# Shaping a minibinder for an ANTAR domain response regulator

The surface this binder covers is made of helices and a short connecting loop, with lysines, arginines and a few acidic side chains surrounding exposed methionines, a valine and a tyrosine. It belongs to an ANTAR domain-containing response regulator from Eubacteriales, and the sequence used may be just one domain of that protein.

Target sequence: KKYVEKAKSIGAYGYLVKTASEKSLIPTIEMCLNKVNEFEKMKKDLEKVNSKLNERKLVERAKGILIREFKISEDEAYTRIRKLSMDKRTTMMEIAKMIIIGYDD

Starting binder: SDLEKLREELATLLRKNIEVGGDDRTVAFYKRGLAVLEDESLSAEEAERRLAAIRAEFKRELGNDPDIDPFEIDMFLYFFESMEEELRALQ

Here is the predicted structure of the unmutated complex.
């Protein structure tokens, strides 16, 4: 009763630990956790590559908008986006999104 | 304090840029910068000096790397220079 409620609160995982041999179970659990951590790292790495490419694309589009709307050079448009990123304490990706939304045709 | 507020703001922004990602080596340099901002024992001058050293090392090692998007290199250099300027302003 007390052990069942405690097993519920830690989940089925804790119950499995108690029913298996200590010799093989602890290393197996550690290996599974390492596999999960490895998979999550790989997933995050892939998302980071996609996110960075997307940031570049959004910044290029935002630069085009600024050039068109303010009649400024590409270098000046890029400088404005970088400065806004620092001034507003947000990423260039987010600045680019705000510019695109504000001037979306 | 002004320094603590600035460090917190810059660290938050740095964490956001780490989440955006990029080349693993660039991200590693960002994380070194984050460690500087998270060290509450550093004066503004010491933090600036350490960020400048990190930026110089990045520029030397990766500044002309053909496998890193020039956009990513330029963002890193600009971001670090900007943080250094803001820390300098507190001195």
């Amino acid at each position: 009763k007390k052990y069942v409620e405690k097993a519920k609160s830690i989940g089925a995982y804790g119950y499995l630990v108690k029913t298996a041999s200590e010799k093989s179970l602890i290393p197996t659990i550690e290996m599974c956790l390492n596999k999960v951590n490895e998979f999550e790292k790989m997933k995050k790495d892939l998302e980071k590559v996609n996110s960075k490419l997307n940031e570049r694309k959004l910044v290029e589009r935002a630069k085009g908008i600024l050039i068109r709307e303010f009649k400024i050079s590409e270098d000046e448009a890029y400088t404005r986006i970088r400065k806004l990123s620092m001034d507003k304490r947000t990423t260039m990706m987010e600045i680019a999104k705000m510019i695109i939304i504000g001037y979306d045709d | 304090s002004d320094l603590e507020k600035l460090r917190e703001e810059l660290a938050t922004l740095l964490r956001k840029n780490i989440e955006v990602g990029g080349d693993d080596r660039t991200v590693a340099f960002y994380k070194r910068g984050l460690a500087v901002l998270e060290d509450e024992s550093l004066s503004a001058e010491e933090a600036e000096r350490r960020l400048a050293a990190i930026r110089a090392e990045f520029k030397r090692e990766l500044g002309n790397d053909p496998d890193i998007d020039p956009f990513e290199i330029d963002m890193f250099l600009y971001f670090f220079e900007s943080m250094e300027e803001e820390l300098r302003a507190l001195q």

The binder is a 91-residue helical minibinder that meets the target mainly through helices 1 and 4. Each variant is built on the current lead, the best design so far, and judged against it. All structures and outcomes here are computed predictions, and none has been tested at the bench.

## Helix 1 and its neighbors

For the Gly22→Leu variant, we'd expect binding to be much weaker than the starting design's. The binder's Gly22 lies in the loop after helix 1 and only grazes the target's Lys48 and Lys52. With leucine there, the complex has no reliable modeled arrangement. Glycine permits tight turns and close approaches, so a bulky replacement may strain the loop or crowd the lysines.

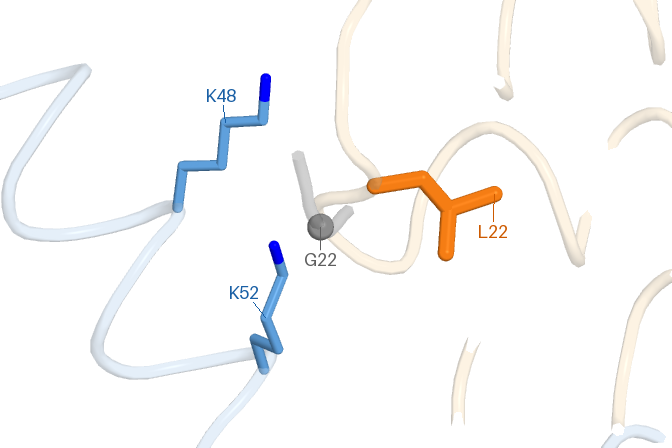
Gly22→Leu beside the target's Lys48 and Lys52, with the old side chain in gray, the new one in orange and target residues in blue. These views use one predicted model apiece and draw its polar contacts as dashes; a bond that most other predictions lack is treated as absent in the text.

Glu19→Asp renders the binder no more or less sticky toward the target, by prediction. Neither side chain makes a lasting contact with the target from this spot on helix 1, and the shorter one keeps the negative charge. The lead retains Glu19.

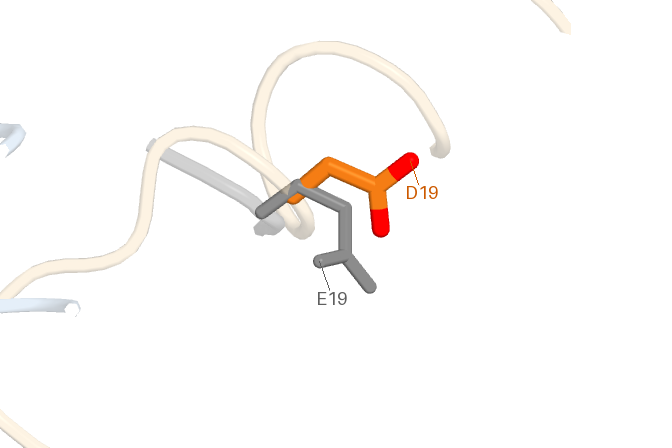
Glu19→Asp, with no target residue near enough to be drawn.

If Glu9→Ala is introduced, the predicted verdict for binding is severe impairment. From helix 1, the binder's Glu9 forms a salt bridge, a close pairing of opposite charges, with Arg89 in the target's loop. Alanine has neither the charge nor the reach for this, and the binder's placement becomes uncertain. The bridge probably helps anchor this end of the helix.

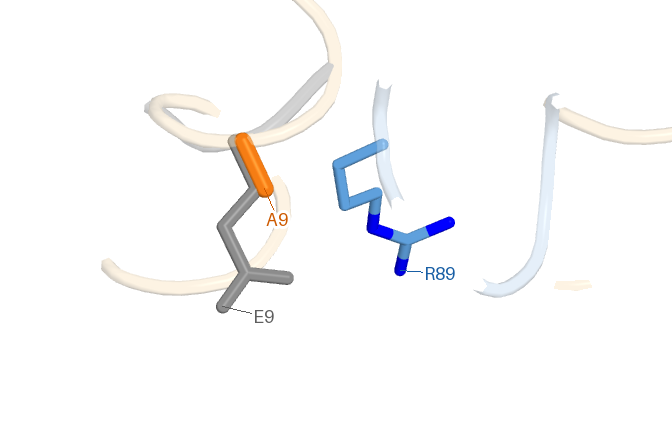
Glu9→Ala, overlaid on the lead's pose, with the target's Arg89.

Modeling suggests that, upon Ser82→Val, the binder loses a great deal of affinity. Its Ser82, on helix 4, rests against the target's Met86. Valine might seem a natural partner for methionine, yet no dependable complex emerges. The branched side chain may be too wide for the space, and it is also an awkward fit for a helix.

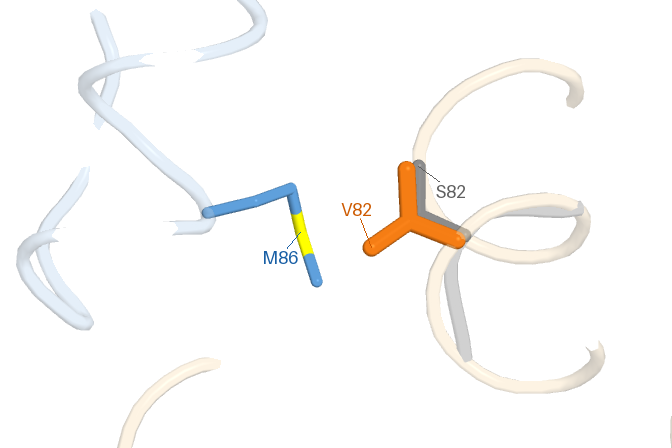
Ser82→Val, overlaid on the lead's pose, with the target's Met86.

Honestly, the Asn17→Ser mutant looks like a big step backward in predicted binding. Asn17 on binder helix 1 merely brushes the target's Thr91, but with serine the model cannot settle on a bound position. So faint a contact does not explain the size of the loss.

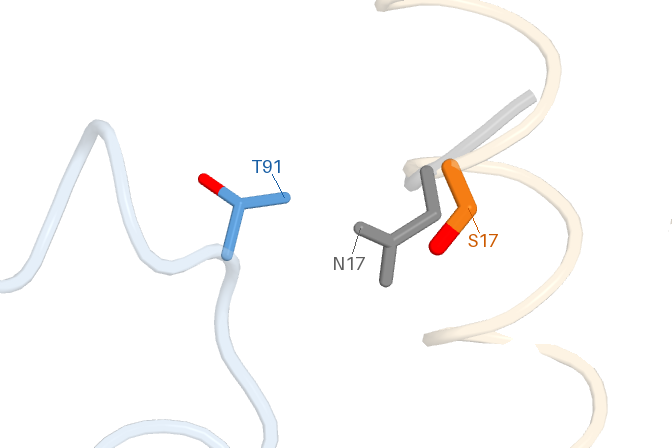
Asn17→Ser, overlaid on the lead's pose, with the target's Thr91.

## Along the two contact helices

For the Tyr78→Trp variant, we'd expect binding on par with the current lead's. The binder's Tyr78, on helix 4, lies against the target's Arg82. Tryptophan keeps that contact and extends to the target's Met86. Either ring offers a flat face to an arginine, and the added contact brings no clear benefit, so tyrosine stays.

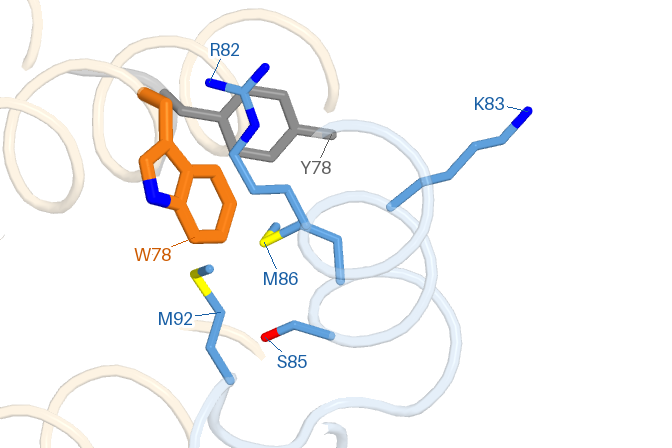
Tyr78→Trp among the target's Arg82, Lys83, Ser85, Met86 and Met92.

In the model, Glu72→Met makes the binder far less sticky toward the target. Glu72, early in binder helix 4, lies alongside the target's Lys52, and the methionine variant finds no convincing way to dock. Although the original contact is not a salt bridge, a negative charge may still be valuable beside this lysine.

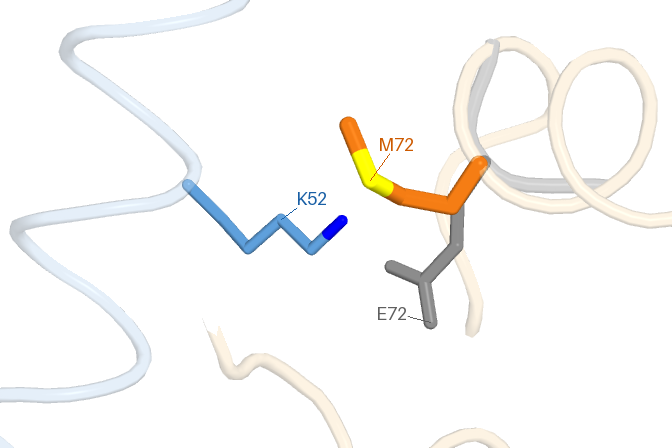
Glu72→Met next to the target's Lys52.

With Val20→Met, the computed verdict is a heavy loss of binding. The binder's Val20, near the end of helix 1, nestles among the target's Lys52, Glu55 and Thr91 and shares a backbone hydrogen bond with the target's Ser51. Methionine leaves the docking in doubt. It is hydrophobic too, so the trouble is more likely its length or shape, which could push the backbone away from Ser51.

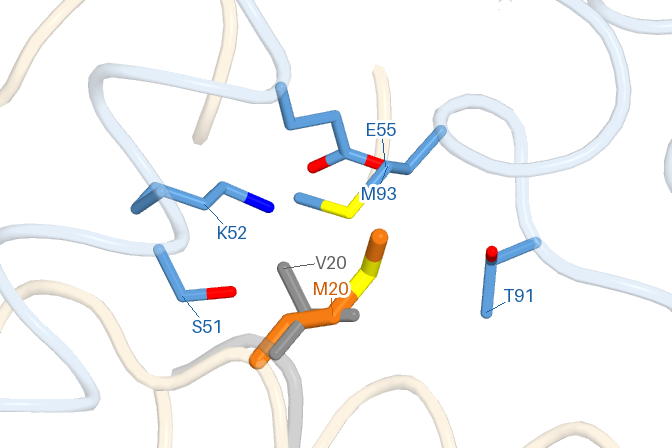
Val20→Met, overlaid on the lead's pose, with the target's Ser51, Lys52, Glu55, Thr91 and Met93.

## Around the target's Arg89

Modeling suggests that Glu86→Gln costs the binder affinity. Glu86, on binder helix 4, makes its own salt bridge to the target's Arg89, and glutamine reduces this to a hydrogen bond. The binder's Tyr78 picks up contact with the target's Met86, evidently without making up the difference. Because glutamine is nearly the same shape as glutamate, the missing charge is the likely cause.

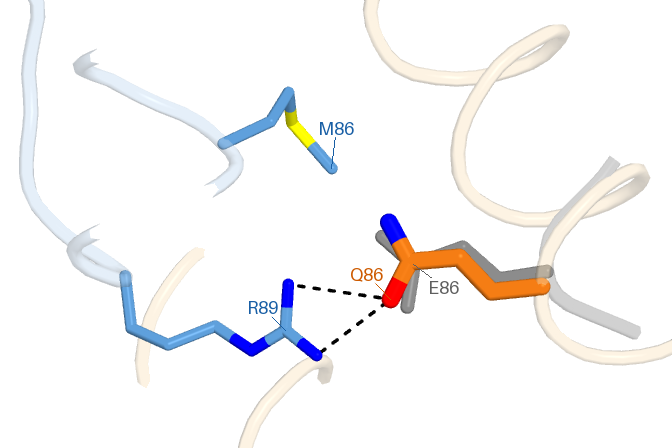
Glu86→Gln with the target's Met86 and Arg89.

The Leu6→Ala mutant looks like a step backward for modeled binding. Leu6, early in binder helix 1, makes glancing contact with the target's Arg89, while alanine has no lasting contact at all. That small loss may matter, or leucine may help hold the binder's own helices together. The contacts cannot distinguish these possibilities.

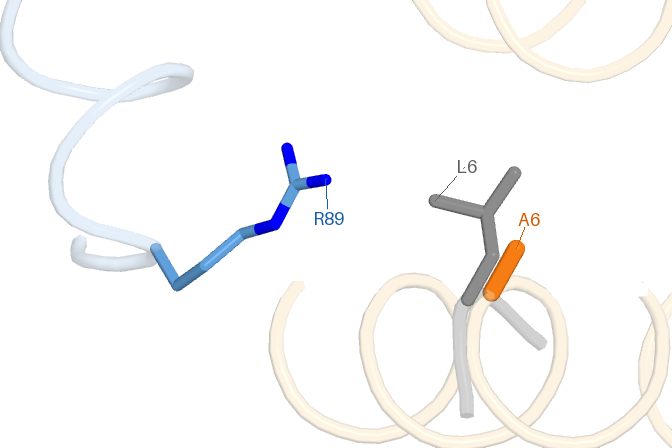
Leu6→Ala near the target's Arg89.

## Helix 4 and the surrounding positions

For the Asp74→Val variant, we'd expect far weaker binding than the current lead's, and that lead is still the starting design. Asp74 on binder helix 4 sits against the target's Tyr78, with the target's Arg82 nearby. Valine yields no trustworthy complex. Stripping the carboxylate from a spot beside a hydroxyl and a positive charge is a plausible cause.

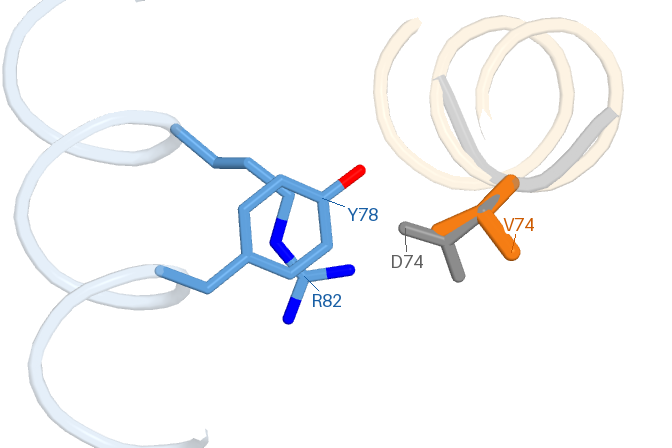
Asp74→Val, overlaid on the lead's pose, with the target's Tyr78 and Arg82.

Phe71→Met is predicted to render the binder stickier toward the target. At the start of helix 4, Phe71 presses against the target's Glu55, Arg56, Val59 and Tyr78. Methionine keeps all of these except Glu55. Elsewhere, the binder's Met75 also loses touch with that glutamate, and the binder's Tyr78 gains contact with the target's Lys83. A flexible hydrophobic chain may follow this surface better than a rigid ring, letting the helix settle a little differently. This variant becomes the current lead, and Met71 is carried forward.

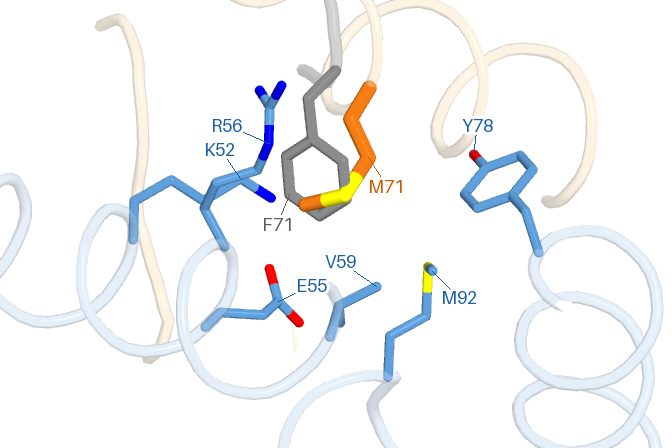
Phe71→Met among the target's Lys52, Glu55, Arg56, Val59, Tyr78 and Met92.

If Ser41→Gly is introduced into that lead, the predicted verdict is essentially no change. The position lies in a binder loop away from the interface, where neither residue engages the target. The lead keeps its serine.

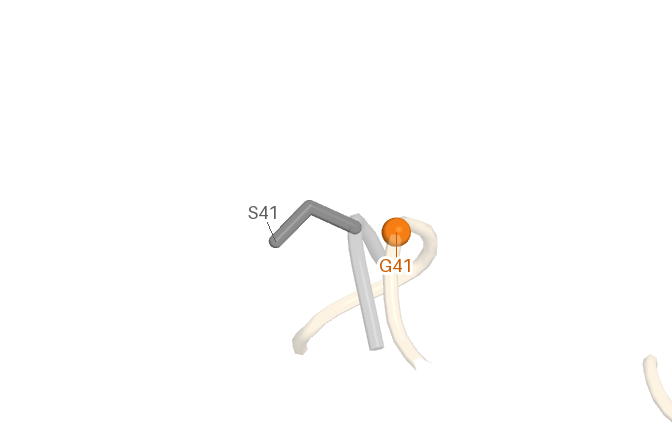
Ser41→Gly, with no target residue close enough to appear.

Modeling suggests that, upon Val20→Gln, the binder's affinity falls sharply. The snug fit of valine and the backbone hydrogen bond to the target's Ser51 give way to an unresolved binding position. Glutamine is polar and methionine is not, yet both fare badly here. Both are longer than valine and lack its branching next to the backbone, which points to a need for a compact shape.

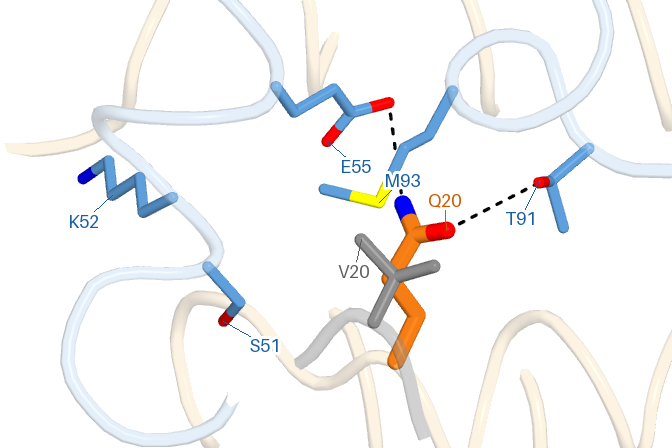
Val20→Gln among the target's Ser51, Lys52, Glu55, Thr91 and Met93.

Honestly, the Asp74→Asn mutant looks like a major step backward in computed binding. In the current lead, Asp74 both touches and hydrogen-bonds to the target's Tyr78, and forms a salt bridge with the target's Arg82. Asparagine has nearly the same size and can still make hydrogen bonds, but the model no longer places the binder with any certainty. Taken with the valine result, this suggests that the negative charge itself matters.

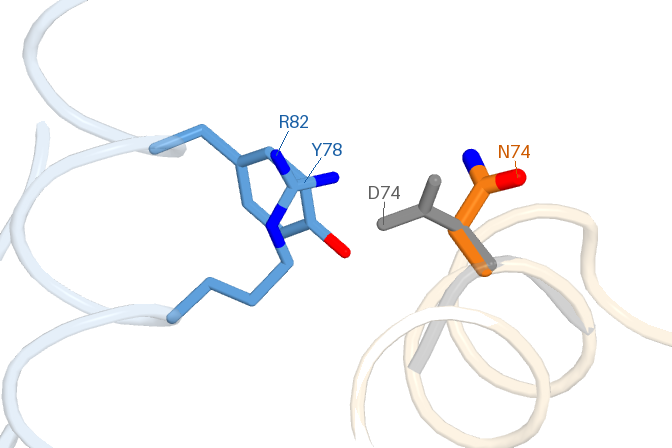
Asp74→Asn, overlaid on the lead's pose, with the target's Tyr78 and Arg82.

For the Phe79→Tyr variant, we'd expect binding to be much stronger than the current lead's. Phe79 on binder helix 4 leans on the target's Met86. Tyrosine preserves that contact, reaches the target's Ser85 and forms a hydrogen bond with it. The binder's Lys16 also comes to rest on the target's Thr90, and its Met75 on the target's Arg82. The added hydroxyl probably supplies a polar anchor without sacrificing the ring's hydrophobic contact. This variant takes over as the lead.

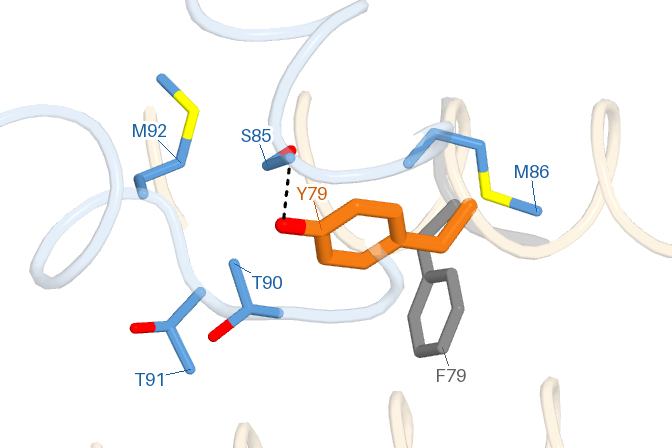
Phe79→Tyr with the target's Ser85, Met86, Thr90, Thr91 and Met92.

## The interface as a whole

The best design overall carries Phe71→Met and Phe79→Tyr. Its interface is modeled with confidence, and it is predicted to bind far better than the starting design.

Final binder: SDLEKLREELATLLRKNIEVGGDDRTVAFYKRGLAVLEDESLSAEEAERRLAAIRAEFKRELGNDPDIDPMEIDMFLYYFESMEEELRALQ

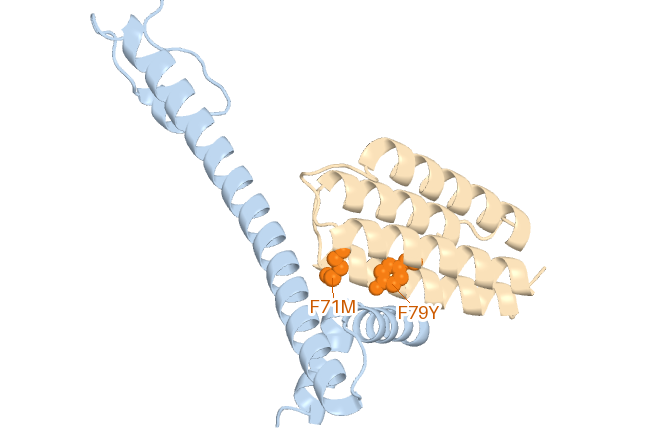
The whole final complex, with the target in pale blue, the binder in pale orange and the side chains that differ from the start as orange spheres.

The predictions favor a binder that answers this target's positive charges with acidic side chains. These are Glu9 and Glu86 for the target's Arg89, Asp74 for its Arg82 and Tyr78, and Glu72 beside its Lys52. Each neutral replacement tried at these positions weakens predicted binding, even a closely matched amide. The binder's Asp69 and Asp24 add salt bridges to the target's Arg56 and Lys48, though neither was varied.

Among those charges, the models favor a flexible methionine at binder position 71, against the target's Arg56, Val59 and Tyr78, and a tyrosine at 79 that both covers the target's Met86 and hydrogen-bonds to its Ser85. Binder position 78 accepts tyrosine or tryptophan about equally. The untested Leu13 and Met75 complete the hydrophobic contact around the target's Met86 and Met92, respectively.

The predictions argue against adding bulk at the binder's Val20, Gly22 and Ser82, and against trimming Leu6 or Asn17 despite their faint contacts. Overall, they favor keeping the acidic anchors and compact side chains in place while refining the hydrophobic face of helix 4.